Q: The target is a CipC-like antibiotic response protein from leotiomyceta, possibly just one domain of it. How does the starting design, a 70-residue minibinder, sit against it?

Target: MFGFDESRDAHQQVYNDDDNQAKFSHELIGGAAAFEGMKLFEDNQRKEGKTVNHGFAKELLAGFVGAEVDRLAETKGMDEYDKVQAKRHAERSAENMYDQHYRDADQYDPNQYDQPNFRY

Starting binder: EDFDALFRLLDAIGAEGRDLRRRAEVLRSAVETLYRYYARRGASPRSLASVRRQYERFRRRVERLYRRYR

Co-folded model of the target and the binder:
Amino acid sequence: MFGFDESRDAHQQVYNDDDNQAKFSHELIGGAAAFEGMKLFEDNQRKEGKTVNHGFAKELLAGFVGAEVDRLAETKGMDEYDKVQAKRHAERSAENMYDQHYRDADQYDPNQYDQPNFRY
Amino acid sequence: EDFDALFRLLDAIGAEGRDLRRRAEVLRSAVETLYRYYARRGASPRSLASVRRQYERFRRRVERLYRRYR
Repeated sequence: MFGFDESRDAHQQVYNDDDNQAKFSHELIGGAAAFEGMKLFEDNQRKEGKTVNHGFAKELLAGFVGAEVDRLAETKGMDEYDKVQAKRHAERSAENMYDQHYRDADQYDPNQYDQPNFRY
Repeated sequence: EDFDALFRLLDAIGAEGRDLRRRAEVLRSAVETLYRYYARRGASPRSLASVRRQYERFRRRVERLYRRYR
């Protein structure tokens, strides 16, 4: 199961392949998508500034992550089986990152908690 | 579009739908952000499938609540 460090490394590997020359496992694709999707989720929710319960926040996060897996699968040429596996890995990794950062929060509150660090 | 119809249903439910209306606004923002992000990158409609599924799941939940109050 990937956390922030593993997903960051996967993102760096996958997203620095500008010519789409490398082949990546579904675990690396999933980790990369989870990292990017988490970043997009945080950017959007912090612009909204609204508090939501953890269940709804995780549903939104899964939507962001799944969309990024769909994009990477198209760009990197994955078959349907690998895409399904990458989505499962990405969703678990994103939920792990969410829990790792928001463990002590009663709900998702962008006005009370700083976003995670998405820098390499 | 589809969100306009959803918001009309939530308005018809009234105060009991206020929490769901708040969630619908957040969901609309997320959908718009993803659409804008992927439109800039030239994404196909297939890349938005996960976003569409999330919208449809939420819409079904609202429709169930609406039937309960009809």

A: The binder has three helices. The second lies along the target's Phe56, Phe64 and Leu40, with polar links to Asn44, Glu48 and Lys50. The third reaches the target's Glu59, Asp70 and Glu74. Every structure and binding change here is a computational prediction, not an observation.

Q: The first design swaps in R23I and S29A. Arg23 rests on the target's Phe56, and Ser29 hydrogen-bonds to its Asn44 and Glu48. What happens?

A: It ranks worse, with no reliable placement on the target. Alanine cannot make serine's side-chain hydrogen bonds, which may matter, but either swap could be responsible.

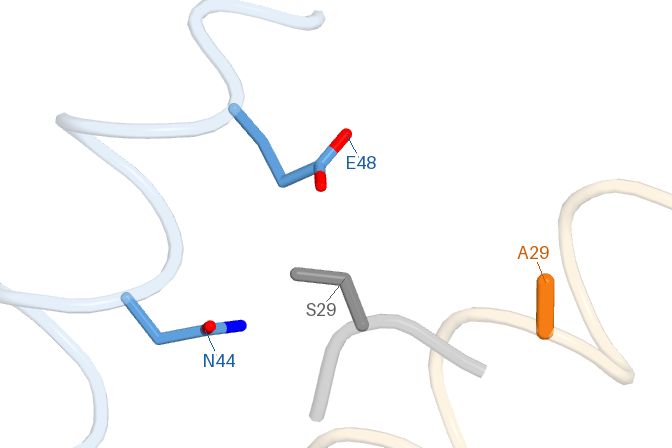
S29A near target Asn44 and Glu48, with the variant laid onto the earlier pose; old side chains are gray, new ones orange and target residues blue. Here and below, any dashes link polar atoms that lie close in one sampled model; the text counts only contacts that most of the models share.

Q: What about D2A with V26L? Asp2 has no lasting contact, while Val26 touches the target's Lys50 and Phe56.

A: Predicted binding is greatly improved, making this the incumbent. Leu26 also reaches the target's Glu48, and Ala2 grazes its Ala67 and Asp70. The pose shifts: binder Leu6 and Leu9 join the interface, while Tyr38 loses its hold on target Ala67 and Glu68. Leucine's longer reach may help, as may removing an acid near Asp70.

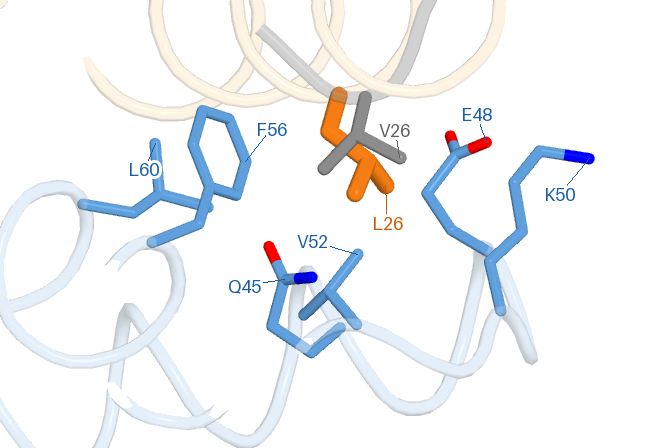
V26L among target Glu48, Lys50, Phe56 and their neighbors.

Q: Next come E25V and L26F. Glu25 forms a salt bridge with the target's Lys50, and Leu26 lies against its Glu48, Lys50 and Phe56.

A: Predicted affinity falls sharply, and the pose becomes uncertain. Valine cannot form the salt bridge, and a rigid ring may be too bulky at position 26. The two effects cannot be separated.

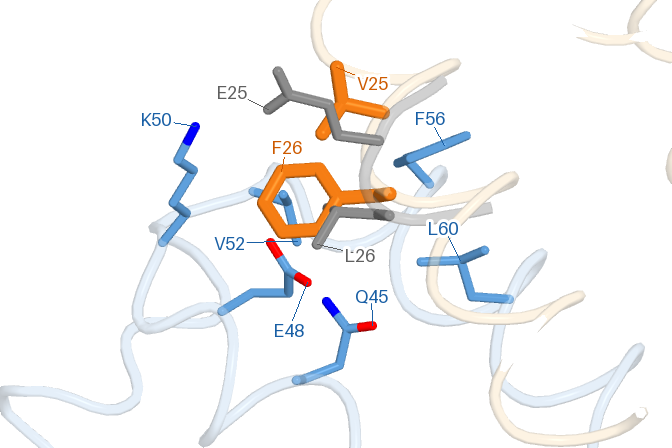
L26F and E25V near target Glu48, Lys50 and Phe56.

Q: And L34I with Y66K? Leu34 meets the target's Phe64 and Ala67; binder Tyr66 has no regular partner.

A: This design ranks better and becomes the incumbent. Ile34 keeps the same partners, and Lys66 stays out of the interface. Isoleucine may fit the hydrophobic patch more neatly, but the contacts do not explain the gain.

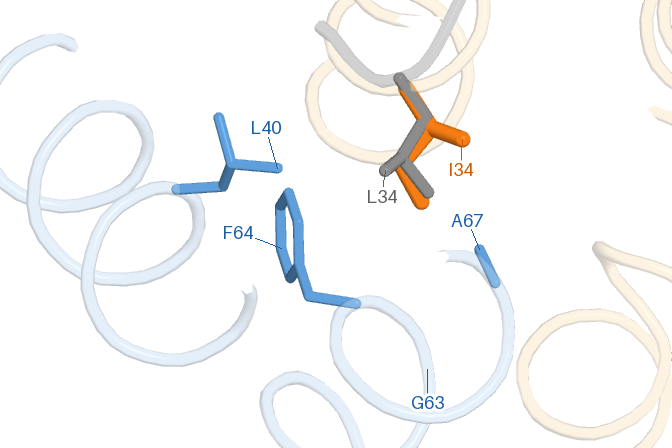
L34I beside target Phe64 and Ala67.

Q: Binder Ala30 sits against the target's Phe64. How does A30V fare?

A: It is predicted to be very harmful, leaving no dependable pose. The branched side chain may be hard to accommodate in this particular design.

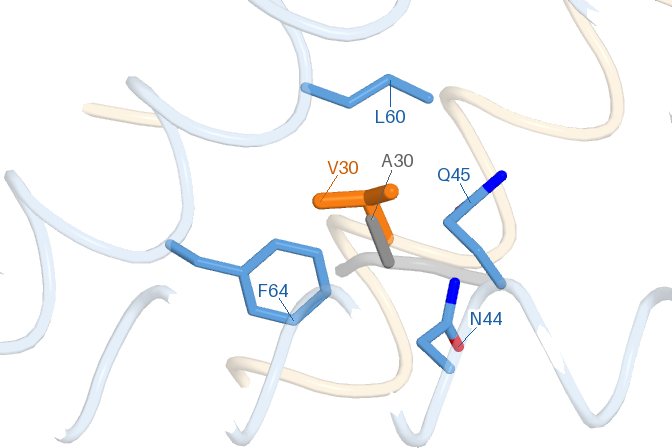
A30V near target Leu60 and Phe64.

Q: Binder Glu1 lies near the target's Asp70 and forms a salt bridge with its Lys83. What does E1K do?

A: Predicted binding is greatly reduced, and the binder's placement is unclear. Lysine might suit Asp70, but it would plausibly be repelled by the target's Lys83 and Lys87.

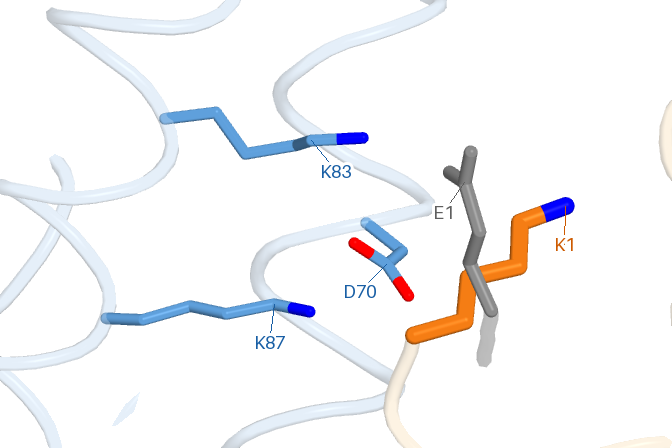
E1K near target Asp70, Lys83 and Lys87, with the variant laid onto the earlier pose.

Q: What of L9I? Leu9 nestles against the target's Phe56, Glu59 and Leu60.

A: The design ranks far worse. Ile9 holds no consistent contact with the target. Isoleucine branches closer to the backbone, so it probably cannot reproduce leucine's fit here.

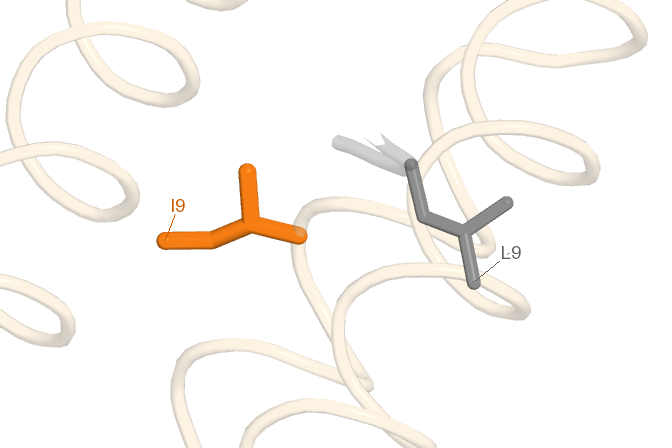
L9I, with the old binder laid onto the new pose and no target residue close enough to draw.

Q: Suppose E1M is combined with A30V. Glu1 is still beside the target's Asp70 and Lys83, and Ala30 on its Phe64.

A: Predicted affinity rises, and both swaps enter the incumbent. Met1 brushes the target's Asp70 and Lys87, and Val30 spans its Leu60 and Phe64. Binder Ala2 gains target Gly66, while Leu9 loses Leu60 and Ser29 loses its hydrogen bond to Glu48.

A30V alone ranked far worse, so its effect depends on context. An uncharged first residue may let the binder settle in a way that accommodates valine, although E1M has no separate prediction.

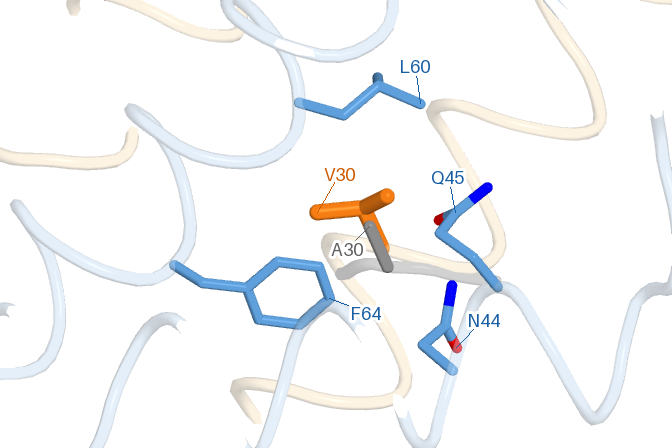
A30V, in the design with E1M, beside target Leu60 and Phe64.

Q: Binder Ile13 touches the target's Phe56. What follows from I13V?

A: The swap is predicted to be helpful and is carried forward. Val13 still touches Phe56. Binder Leu27 now meets target Phe56 and Leu60, and Tyr37 gains a hydrogen bond to Arg71. The smaller side chain may let neighboring residues come closer.

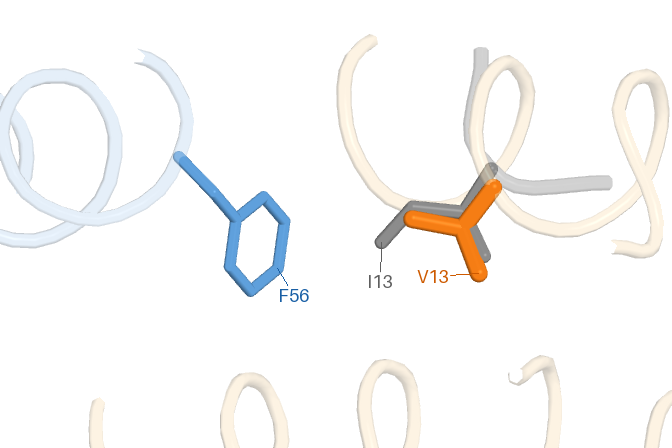
I13V beside target Phe56.

Q: How about A12K and S47M? Ala12 has no persistent contact, and Ser47 hydrogen-bonds to the target's Glu74.

A: Predicted binding is essentially unchanged, so the incumbent stays. Lys12 forms a salt bridge with target Glu59, and Met47 leans on Glu74. However, the links from binder Ala2 to Gly66 and from Tyr37 to Arg71 lose a contact and a hydrogen bond, respectively. Gains and losses may cancel.

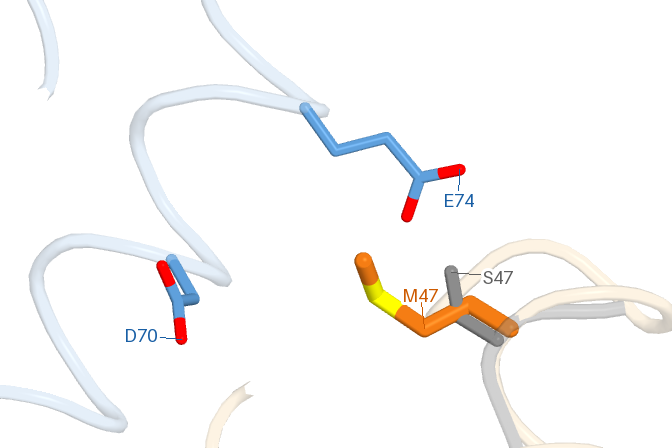
S47M near target Asp70 and Glu74.

Q: And S47E, replacing that same hydrogen-bond partner of the target's Glu74?

A: It ranks worse. Glu47 puts a negative charge beside Glu74. Since the design with methionine holds level without this hydrogen bond, repulsion is the likelier cause.

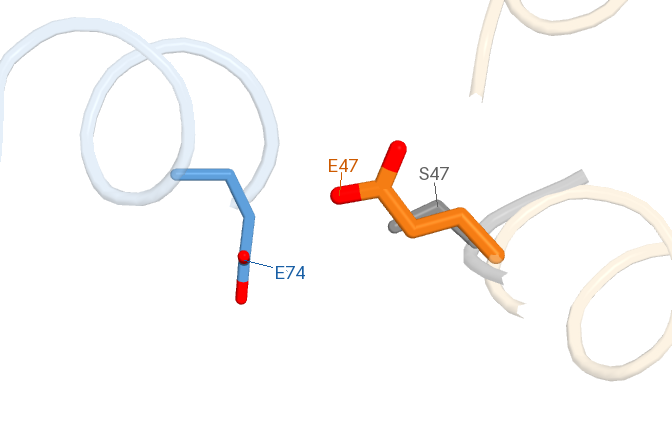
S47E beside target Glu74.

Q: Consider R22M with Y37L. Arg22 hydrogen-bonds to the backbone of target Thr51. Tyr37 lies on the target's Leu40 and hydrogen-bonds to its Glu36, Glu68 and Arg71.

A: Predicted affinity falls. Met22 rests on target Lys50 and Val52, Leu37 only skims Leu40, Glu68 and Arg71, and binder Arg41 loses target Tyr15. Both swaps give up hydrogen bonds, a plausible cost that cannot be assigned to either alone.

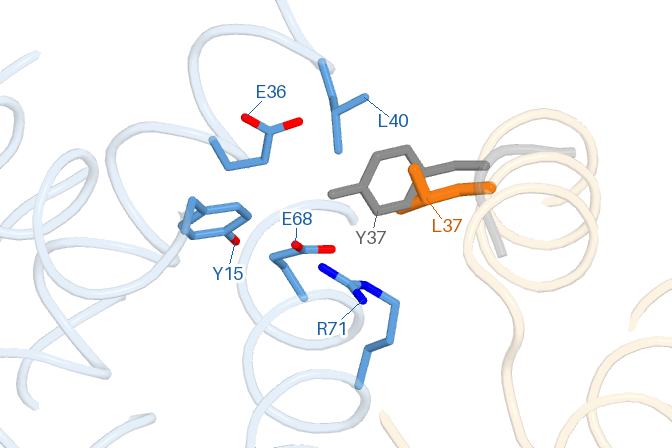
Y37L among target Glu36, Leu40, Glu68 and Arg71.

Q: What happens with R23L and I34V? Arg23 contacts the target's Phe56, and Ile34 its Phe64 and Ala67.

A: The pair is predicted to be very harmful, and no clear pose emerges. Both side chains get shorter and may cover the aromatic rings less well. Both designs replacing Arg23 rank worse, but each carries another swap.

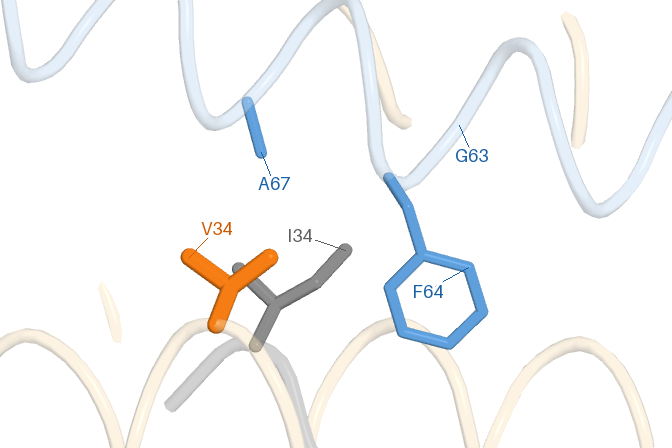
I34V near target Phe64 and Ala67, with the variant laid onto the earlier pose.

Q: Then A39K and R41K? Ala39 has no stable partner, while Arg41 lies against the target's Tyr15 and similarly charged Arg71.

A: They rank about level with the incumbent, which stays. Lys39 does not engage the target. Lys41 remains beside Arg71 without reaching Tyr15, suggesting that the tyrosine contact adds little.

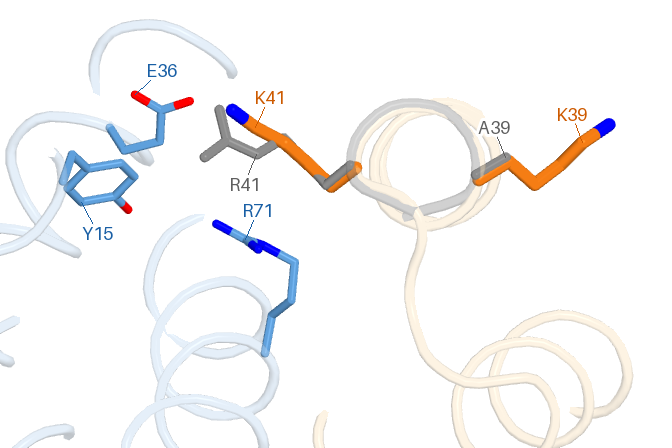
R41K and A39K, with target Tyr15, Glu36 and Arg71.

Q: Binder Arg57 makes no sustained contact with the target. What does R57E do?

A: It is predicted to be harmless, with no real gain, and is not kept. Glu57 also stays clear of the target, probably explaining why the charge reversal matters so little.

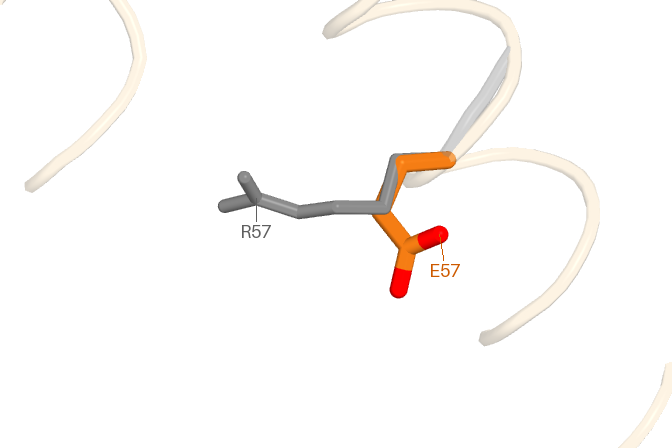
R57E, with no target residue close enough to draw.

Q: And R41K with S47M? Arg41 touches the target's Tyr15 and Arg71, and Ser47 bonds to its Glu74.

A: Predicted binding is about the same, and the incumbent stands. Lys41 lies by Arg71 and Met47 against Glu74, as before. Both positions appear to have some latitude.

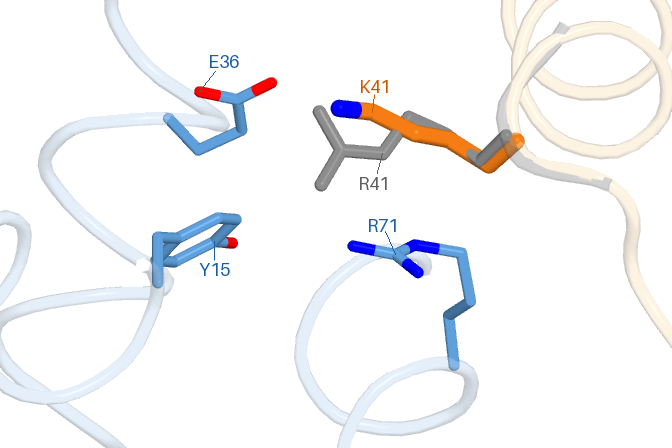
R41K near target Tyr15, Glu36 and Arg71.

Q: Which design is best overall?

A: The one reached with I13V, which ranks far better than the start and has a confidently predicted interface. It carries E1M, D2A, I13V, V26L, A30V, L34I and Y66K.

Final binder: MAFDALFRLLDAVGAEGRDLRRRAELLRSVVETIYRYYARRGASPRSLASVRRQYERFRRRVERLKRRYR

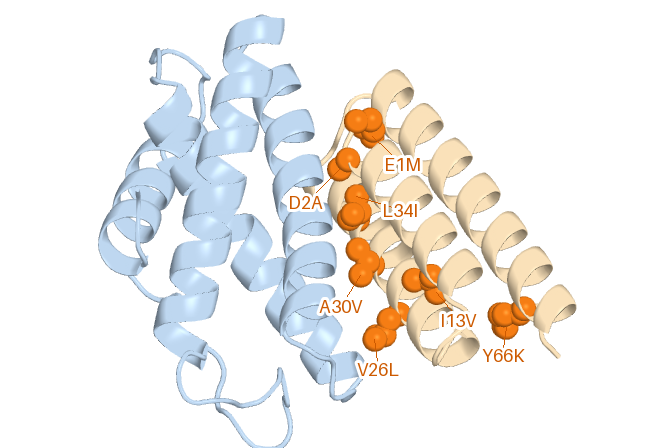
The final complex, with the target pale blue, the binder pale orange and side chains that differ from the start as orange spheres.

Q: What does this target want from a binder?

A: The predictions favor closely fitted aliphatic side chains over the target's Phe56, Leu60, Phe64 and Ala67. Binder Leu9, Val13, Leu26 and Leu27 gather around Phe56, alongside Arg23, while Val30 and Ile34 cover Phe64. Shape matters, with the clearest evidence for leucine at 9 and valine at 13. Valine at 30 is favored only in company with Met1, and the best design has a small, neutral Ala2 against target Gly66 and Ala67.

Around that core, the favored design keeps hydrogen-bonding side chains: binder Arg22 to the target's Thr51 backbone, Ser29 and Thr33 to Asn44, Tyr37 to Glu36, Glu68 and Arg71, and Ser44 and Ser47 to Glu74. Binder positions 39, 41 and 57 appear tolerant, as does methionine at 47.

The predictions argue against lysine at binder position 1, isoleucine at 9 and glutamate at 47. With less certainty, because these swaps come in pairs, they also discourage phenylalanine at 26, valine at 34, and replacing Arg22, Arg23, Glu25, Ser29 or Tyr37 with nonpolar residues.